Researcher: The target is a bacterial polyribonucleotide nucleotidyltransferase, possibly just one domain of it, and the binder is a 76-residue minibinder.

Target sequence: MFIIGKLLETIAEPRKELSVYAPRITTVKVKPEKVRAVIGTGGKNIRQIVSETGVTIDVEDDGTVTIASSDLEASARAIAMVRWLTEDAEIGKIYRGTVKKVVDFGAFVEILPGTEGLLHISQLAKERVNKVTDIVNEGDEVIVKVLDVDKQGKIRLSRKDALGVEIND

Starting design: SDDDSDESEEERRRRKRRRFKRIYRKFWRIFMKIAKIIIKILKKLGLSEDEIIDILEDLYMAFQKLMRKIKIIIMS

The predicted pose of the binder on its target:
Amino acid sequence: MFIIGKLLETIAEPRKELSVYAPRITTVKVKPEKVRAVIGTGGKNIRQIVSETGVTIDVEDDGTVTIASSDLEASARAIAMVRWLTEDAEIGKIYRGTVKKVVDFGAFVEILPGTEGLLHISQLAKERVNKVTDIVNEGDEVIVKVLDVDKQGKIRLSRKDALGVEIND
Amino acid sequence: SDDDSDESEEERRRRKRRRFKRIYRKFWRIFMKIAKIIIKILKKLGLSEDEIIDILEDLYMAFQKLMRKIKIIIMS
């Protein structure tokens, strides 16, 4: 039975969509911290990529994403989905983020899957804030503006610069 | 039988997630203690607040990388 299955796969390969005759293997590199964004909670995102495009996709811990397909358009769509899921933060843009951890000097806020920035205590409110937990707690949603992204990719956020902004879905 | 196997697998994953959460809490407490010590030392050495925060962000990112590796091992 297993051998018969392999033979049927071989016979099905010479479709006109397979004019290149062999699966192409394309490698896309993403930052290691973005691997979770490609996979998604419970594998949701990677399964969606497979479901929508039919490609074979493998994601390594170092950020190497391998996409295999004999359909060039399917590969291109899968690559686009990976790039969308690994989008970088933009300076000046406002995000609805989730507070992941609170420390004495601020909060680490996830603004995109796999992307966290520092919301410094001085950026929590216009007034002086004594404790970070007076304004935000772990698990809270918070509207923040990206103030800066340094050359190492570290992101600095502000809540006070985003006060009164609503993000409508 | 497949349904029974799926339910057993779900229970196994729940136990592993609870175990990982306990391990994470312990490591986070250690991280917080280390971070406070590092802040005190760096302030005495005359580093600016921006320099200290930069170092602490690097440590936080390294901590998250370690936790990802531990999670993969536990959930395997």

How does this design sit?

Modeller: The structures and outcomes here are model predictions, so experiments might show something different. Two binder helices lie against strands and loops of the target. On the first, Y24 and W28 rest against target K101, while W28 and M32 touch target V103.

On the second, binder E49 hydrogen-bonds to target H120, I53 touches H120 and F105, and L56 also meets F105. Binder D54 and D58 form salt bridges with target K154, and binder E57 forms one with R156. Binder Y60 lies against target K101, F108 and E116, hydrogen-bonding to the glutamate.

Researcher: How would M32A, in the binder's first helix, change the interaction with the target?

Modeller: It is predicted to weaken it. The methionine covers target V103, and with the much shorter alanine the binder has no reliable placement. That greasy contact may help hold the starting design in position, so we keep M32.

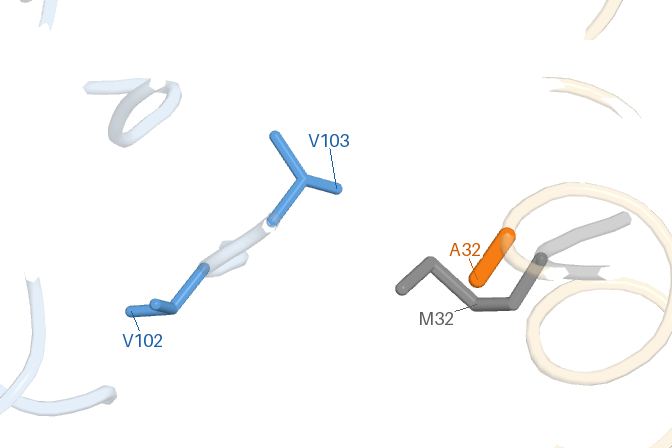
M32A beside target V102 and V103, with the old side chain in gray, the new one in orange and target residues in blue. The close-ups each come from a single predicted structure, whose polar contacts are dashed; the text counts only contacts that most of the models share.

Researcher: Is D54A, in the second helix, a help, a hindrance or neither?

Modeller: A major hindrance to predicted binding. D54 sits near the like charge of target D150, but it also has a salt bridge and a backbone hydrogen bond with target K154. The alanine variant finds no convincing pose, which suggests that losing the polar side chain costs more than relieving the repulsion gains.

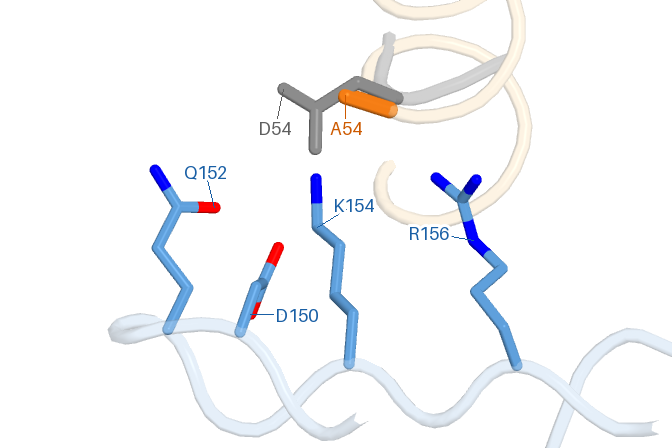
D54A laid onto the earlier design's pose, with target D150, Q152, K154 and R156.

Researcher: Is the effect of L56M on affinity positive, negative or null?

Modeller: Positive, as modelled, and this becomes the best design so far. Both side chains lie against target F105, while binder E49 loses its hydrogen bond to target H120. Flexible methionine may fit the aromatic ring more comfortably, but the contacts don't really explain the gain.

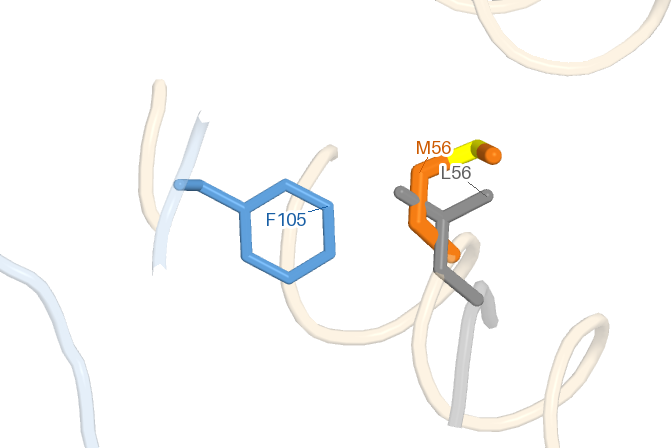
L56M next to target F105.

Researcher: With M56 carried forward, is W28F bad news for binding?

Modeller: Yes, predicted binding suffers badly. The tryptophan spans target K101 and V103, and with phenylalanine the complex becomes uncertain. The broad indole probably covers the lysine's carbon chain and the valine better than a single ring can.

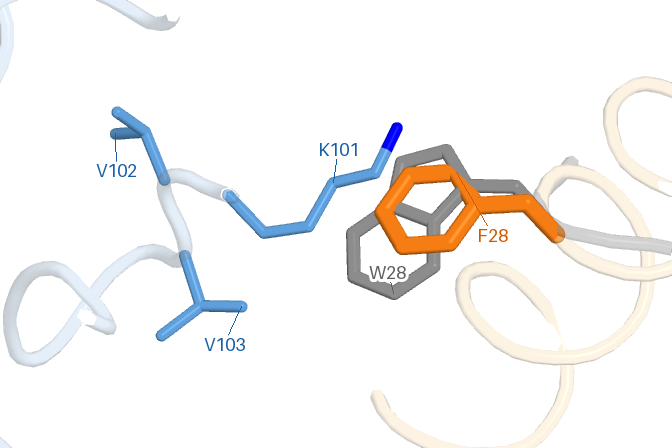
W28F superimposed on the earlier design's pose, with target K101, V102 and V103.

Researcher: How would you characterise the impact of D54G on the bound state?

Modeller: The modelled bound state is strongly destabilised. In the best design so far, D54 forms salt bridges with both target K154 and R156, and the glycine variant has no dependable pose. Glycine removes those pairings and may also loosen the helix.

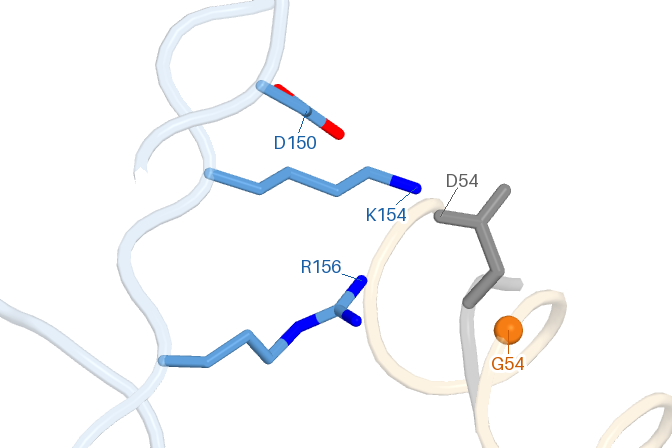
D54G near target D150, K154 and R156.

Researcher: Does W28V improve the binder's affinity?

Modeller: No, predicted affinity drops sharply, and the binder cannot be placed with confidence. Valine is hydrophobic, but it probably lacks the reach to cover target K101 and V103 as tryptophan does. W28 stays.

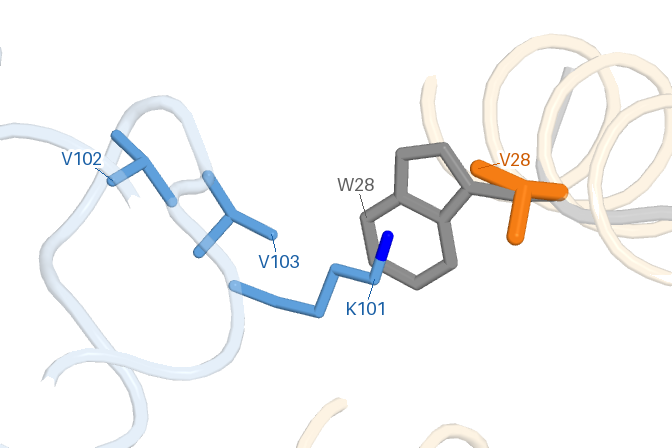
W28V laid onto the earlier design's pose, with target K101, V102 and V103.

Researcher: What would D54Y do to the interaction?

Modeller: It is expected to weaken it, so we keep the aspartate. Tyrosine retains the backbone hydrogen bond to target K154, rests against that lysine and hydrogen-bonds to target Q152. Binder E49 also regains its bond to H120. These contacts apparently fall short of replacing the salt bridges to K154 and R156.

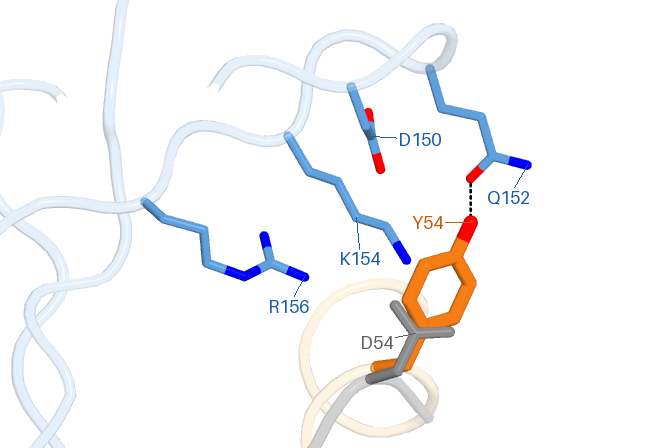
D54Y among target D150, Q152, K154 and R156.

Researcher: What is your verdict on D58N, one turn further along that helix?

Modeller: A serious hindrance, according to the prediction. The salt bridge to target K154 becomes a neutral hydrogen bond, and a new contact between binder E57 and target R156 doesn't make up for it. Since asparagine has nearly the same shape as aspartate, the charge is probably what counts.

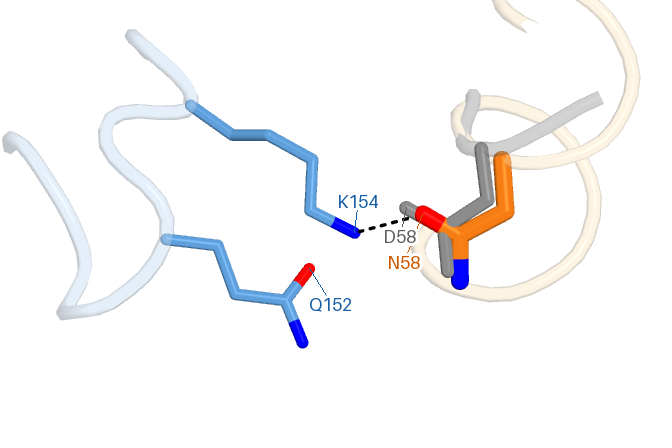
D58N beside target Q152 and K154.

Researcher: Which way does Y60F, also in the second helix, move affinity?

Modeller: The computed effect is strongly negative. Y60 lies against target K101, F108 and E116 and hydrogen-bonds to E116. Phenylalanine lacks only the hydroxyl, yet the pose becomes unreliable, which points to that hydrogen bond as an anchor.

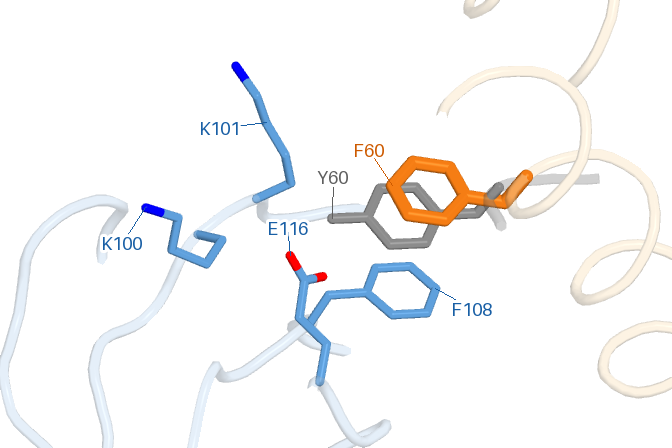
Y60F overlaid on the earlier design's pose, with target K100, K101, F108 and E116.

Researcher: And is Y60P bad news?

Modeller: Yes, modelled binding suffers heavily, and no clear pose emerges. Proline has neither the aromatic ring that meets target F108 nor the hydroxyl that bonds to E116, and it may kink the helix too. We keep Y60.

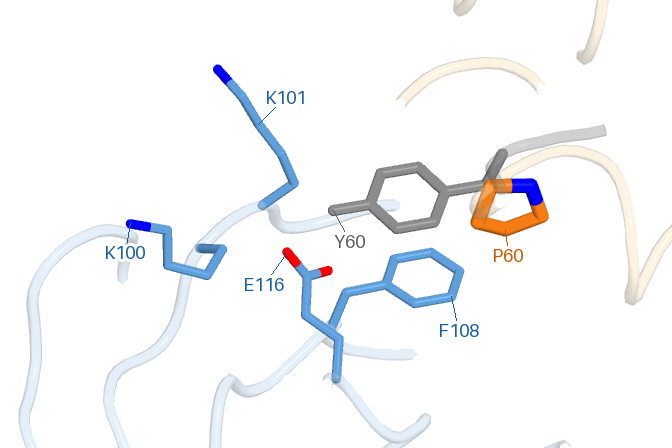
Y60P laid onto the earlier design's pose, with target K100, K101, F108 and E116.

Researcher: How does E57K, in the same helix, affect the bound state?

Modeller: It is greatly destabilised in the prediction. E57 touches target L118 and K154 and forms a salt bridge with R156. The lysine variant has no trustworthy placement, plausibly because it brings a positive charge up against K154 and R156.

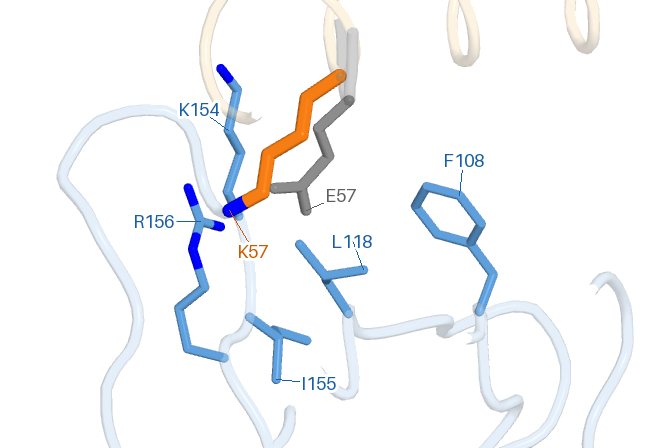
E57K superimposed on the earlier design's pose, with target F108, L118, K154, I155 and R156.

Researcher: Can you tell me whether E57L improves affinity?

Modeller: Yes, predicted affinity improves, making this the best design so far. Leucine gives up the salt bridge to target R156 but keeps the contacts with L118 and K154. A hydrophobic side chain may suit L118 and the lysine's carbon chain better than a charged one.

The surroundings shift as well. Binder W28 reaches target F108, and E49 touches and hydrogen-bonds to H120. Meanwhile binder I53 leaves target F105, and D54 loses its salt bridge to R156 and its backbone bond to K154. The gain may partly reflect this reseating.

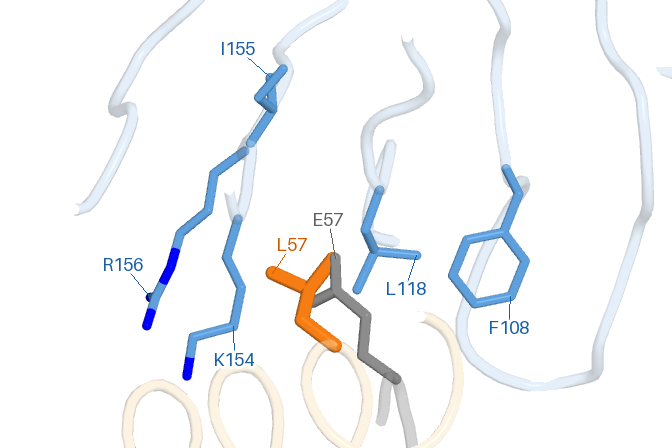
E57L among target F108, L118, K154, I155 and R156.

Researcher: With M56 and L57 both in place, how would W28F change the interaction?

Modeller: It is predicted to weaken it greatly. Phenylalanine still touches target K101 and V103, but misses F108, which tryptophan now reaches. Binder E49 also loses its hydrogen bond to H120. The larger ring system again seems necessary.

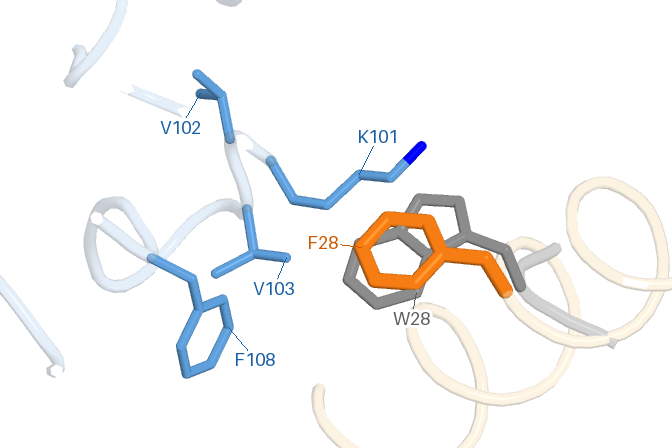
W28F with target K101, V102, V103 and F108.

Researcher: Does D54N help or hinder at this step?

Modeller: Neither, really: predicted binding is about the same, and D54 stays. The salt bridge to target K154 becomes a hydrogen bond, the like-charge pairing with D150 disappears, and binder E49 loses its bond to H120. Gains and losses may cancel. Alongside the earlier edits here, this suggests a short polar side chain matters more than charge, although only asparagine comes with L57 present.

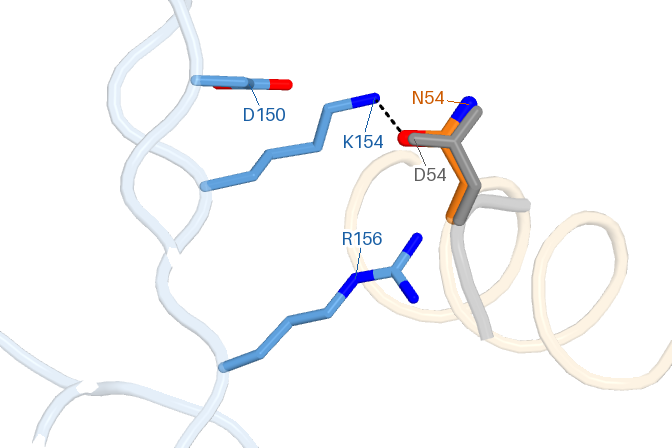
D54N near target D150, K154 and R156.

Researcher: Is D58E positive, negative or null for affinity?

Modeller: Negative, in the prediction. Glutamate keeps the salt bridge to target K154 but loses the close packing that aspartate now has against it. Its extra length probably fits less snugly, so charge alone appears insufficient.

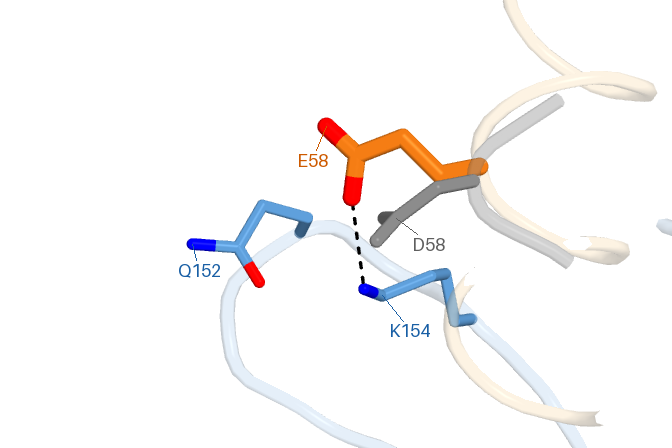
D58E beside target Q152 and K154.

Researcher: Is D58N bad news now that L57 sits next to it?

Modeller: Yes, predicted binding suffers, though by a smaller margin than before. Asparagine stays close against target K154 but offers a hydrogen bond in place of the salt bridge. The position seems to need both aspartate's length and its charge, so D58 remains.

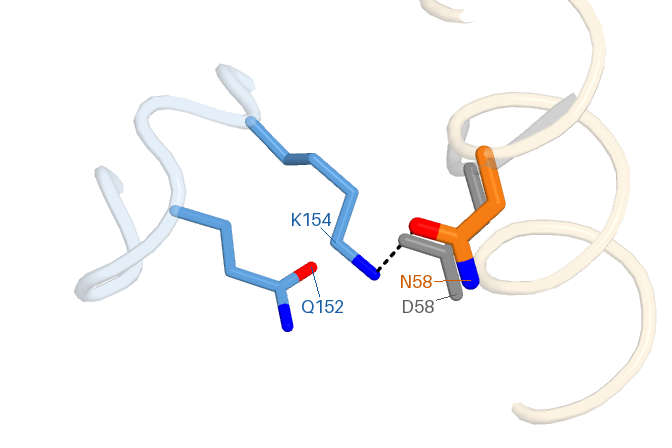
D58N alongside target Q152 and K154.

Researcher: What impact does M32A have on the bound state of the best design so far?

Modeller: The modelled bound state is stabilised, and we carry A32 forward. Alanine only grazes target V103, which methionine covers, so the contacts don't explain the gain. The same edit hurts the starting design. Perhaps, with M56 and L57 present, the binder sits in a way that makes this bulk unnecessary.

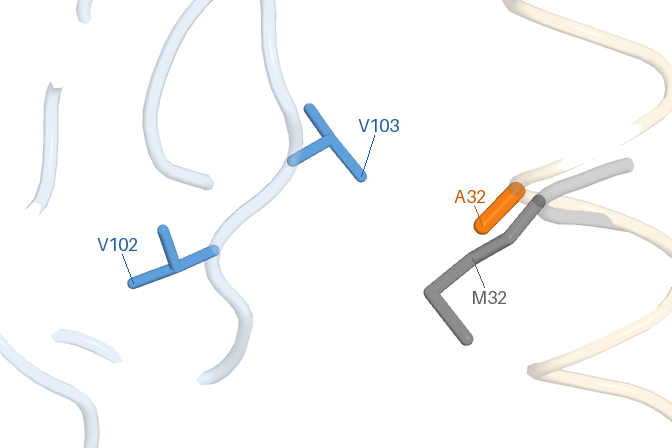
M32A next to target V102 and V103.

Researcher: Does going back to leucine with M56L improve affinity?

Modeller: No, computed affinity is about steady, and M56 stays. Either side chain rests against target F105. Methionine's earlier advantage seems to depend on the rest of the design.

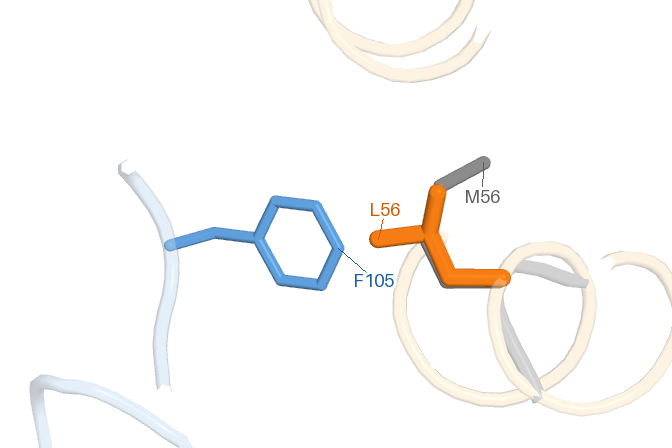
M56L beside target F105.

Researcher: Which design comes out best overall?

Modeller: The one carrying M32A, L56M and E57L. It is predicted to bind far better than the start, with a confidently modelled interface.

Final design: SDDDSDESEEERRRRKRRRFKRIYRKFWRIFAKIAKIIIKILKKLGLSEDEIIDIMLDLYMAFQKLMRKIKIIIMS

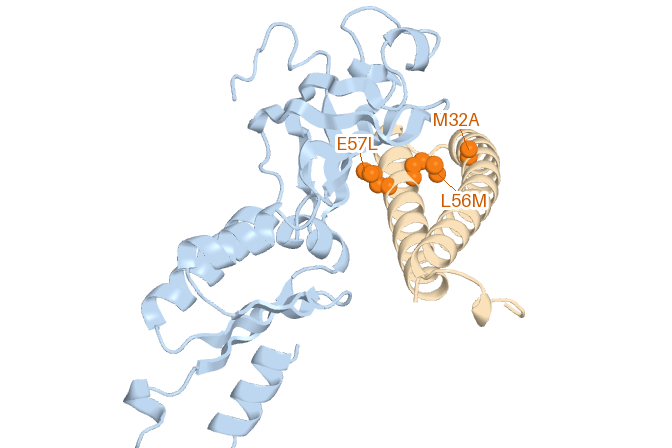
The whole final complex, with the target in pale blue, the binder in pale orange and the side chains that differ from the start as orange spheres.

Researcher: So what does this target want from a binder?

Modeller: The predictions favor aromatic anchors at binder positions 28 and 60: tryptophan across target K101, V103 and F108, and tyrosine against F108 with its hydroxyl bonded to E116. They favor leucine at 57, against target L118 and K154, and methionine or leucine at 56, against F105. Target K154 is best met by aspartate at 58 and a short polar residue, aspartate or asparagine, at 54. Alanine is preferred at 32, but only in the design that already has M56 and L57.

Other contacts in the final model are not probed by any edit. Among them, binder K36 and D50 form salt bridges with target D104 and R156 respectively, binder E49 hydrogen-bonds to H120 and S122, and binder I53 lies against L118, H120 and R156.

The predictions argue against shrinking W28, removing the hydroxyl of Y60 or putting proline there, placing a positive charge at 57, lengthening or neutralising D58, and using alanine, glycine or tyrosine at 54.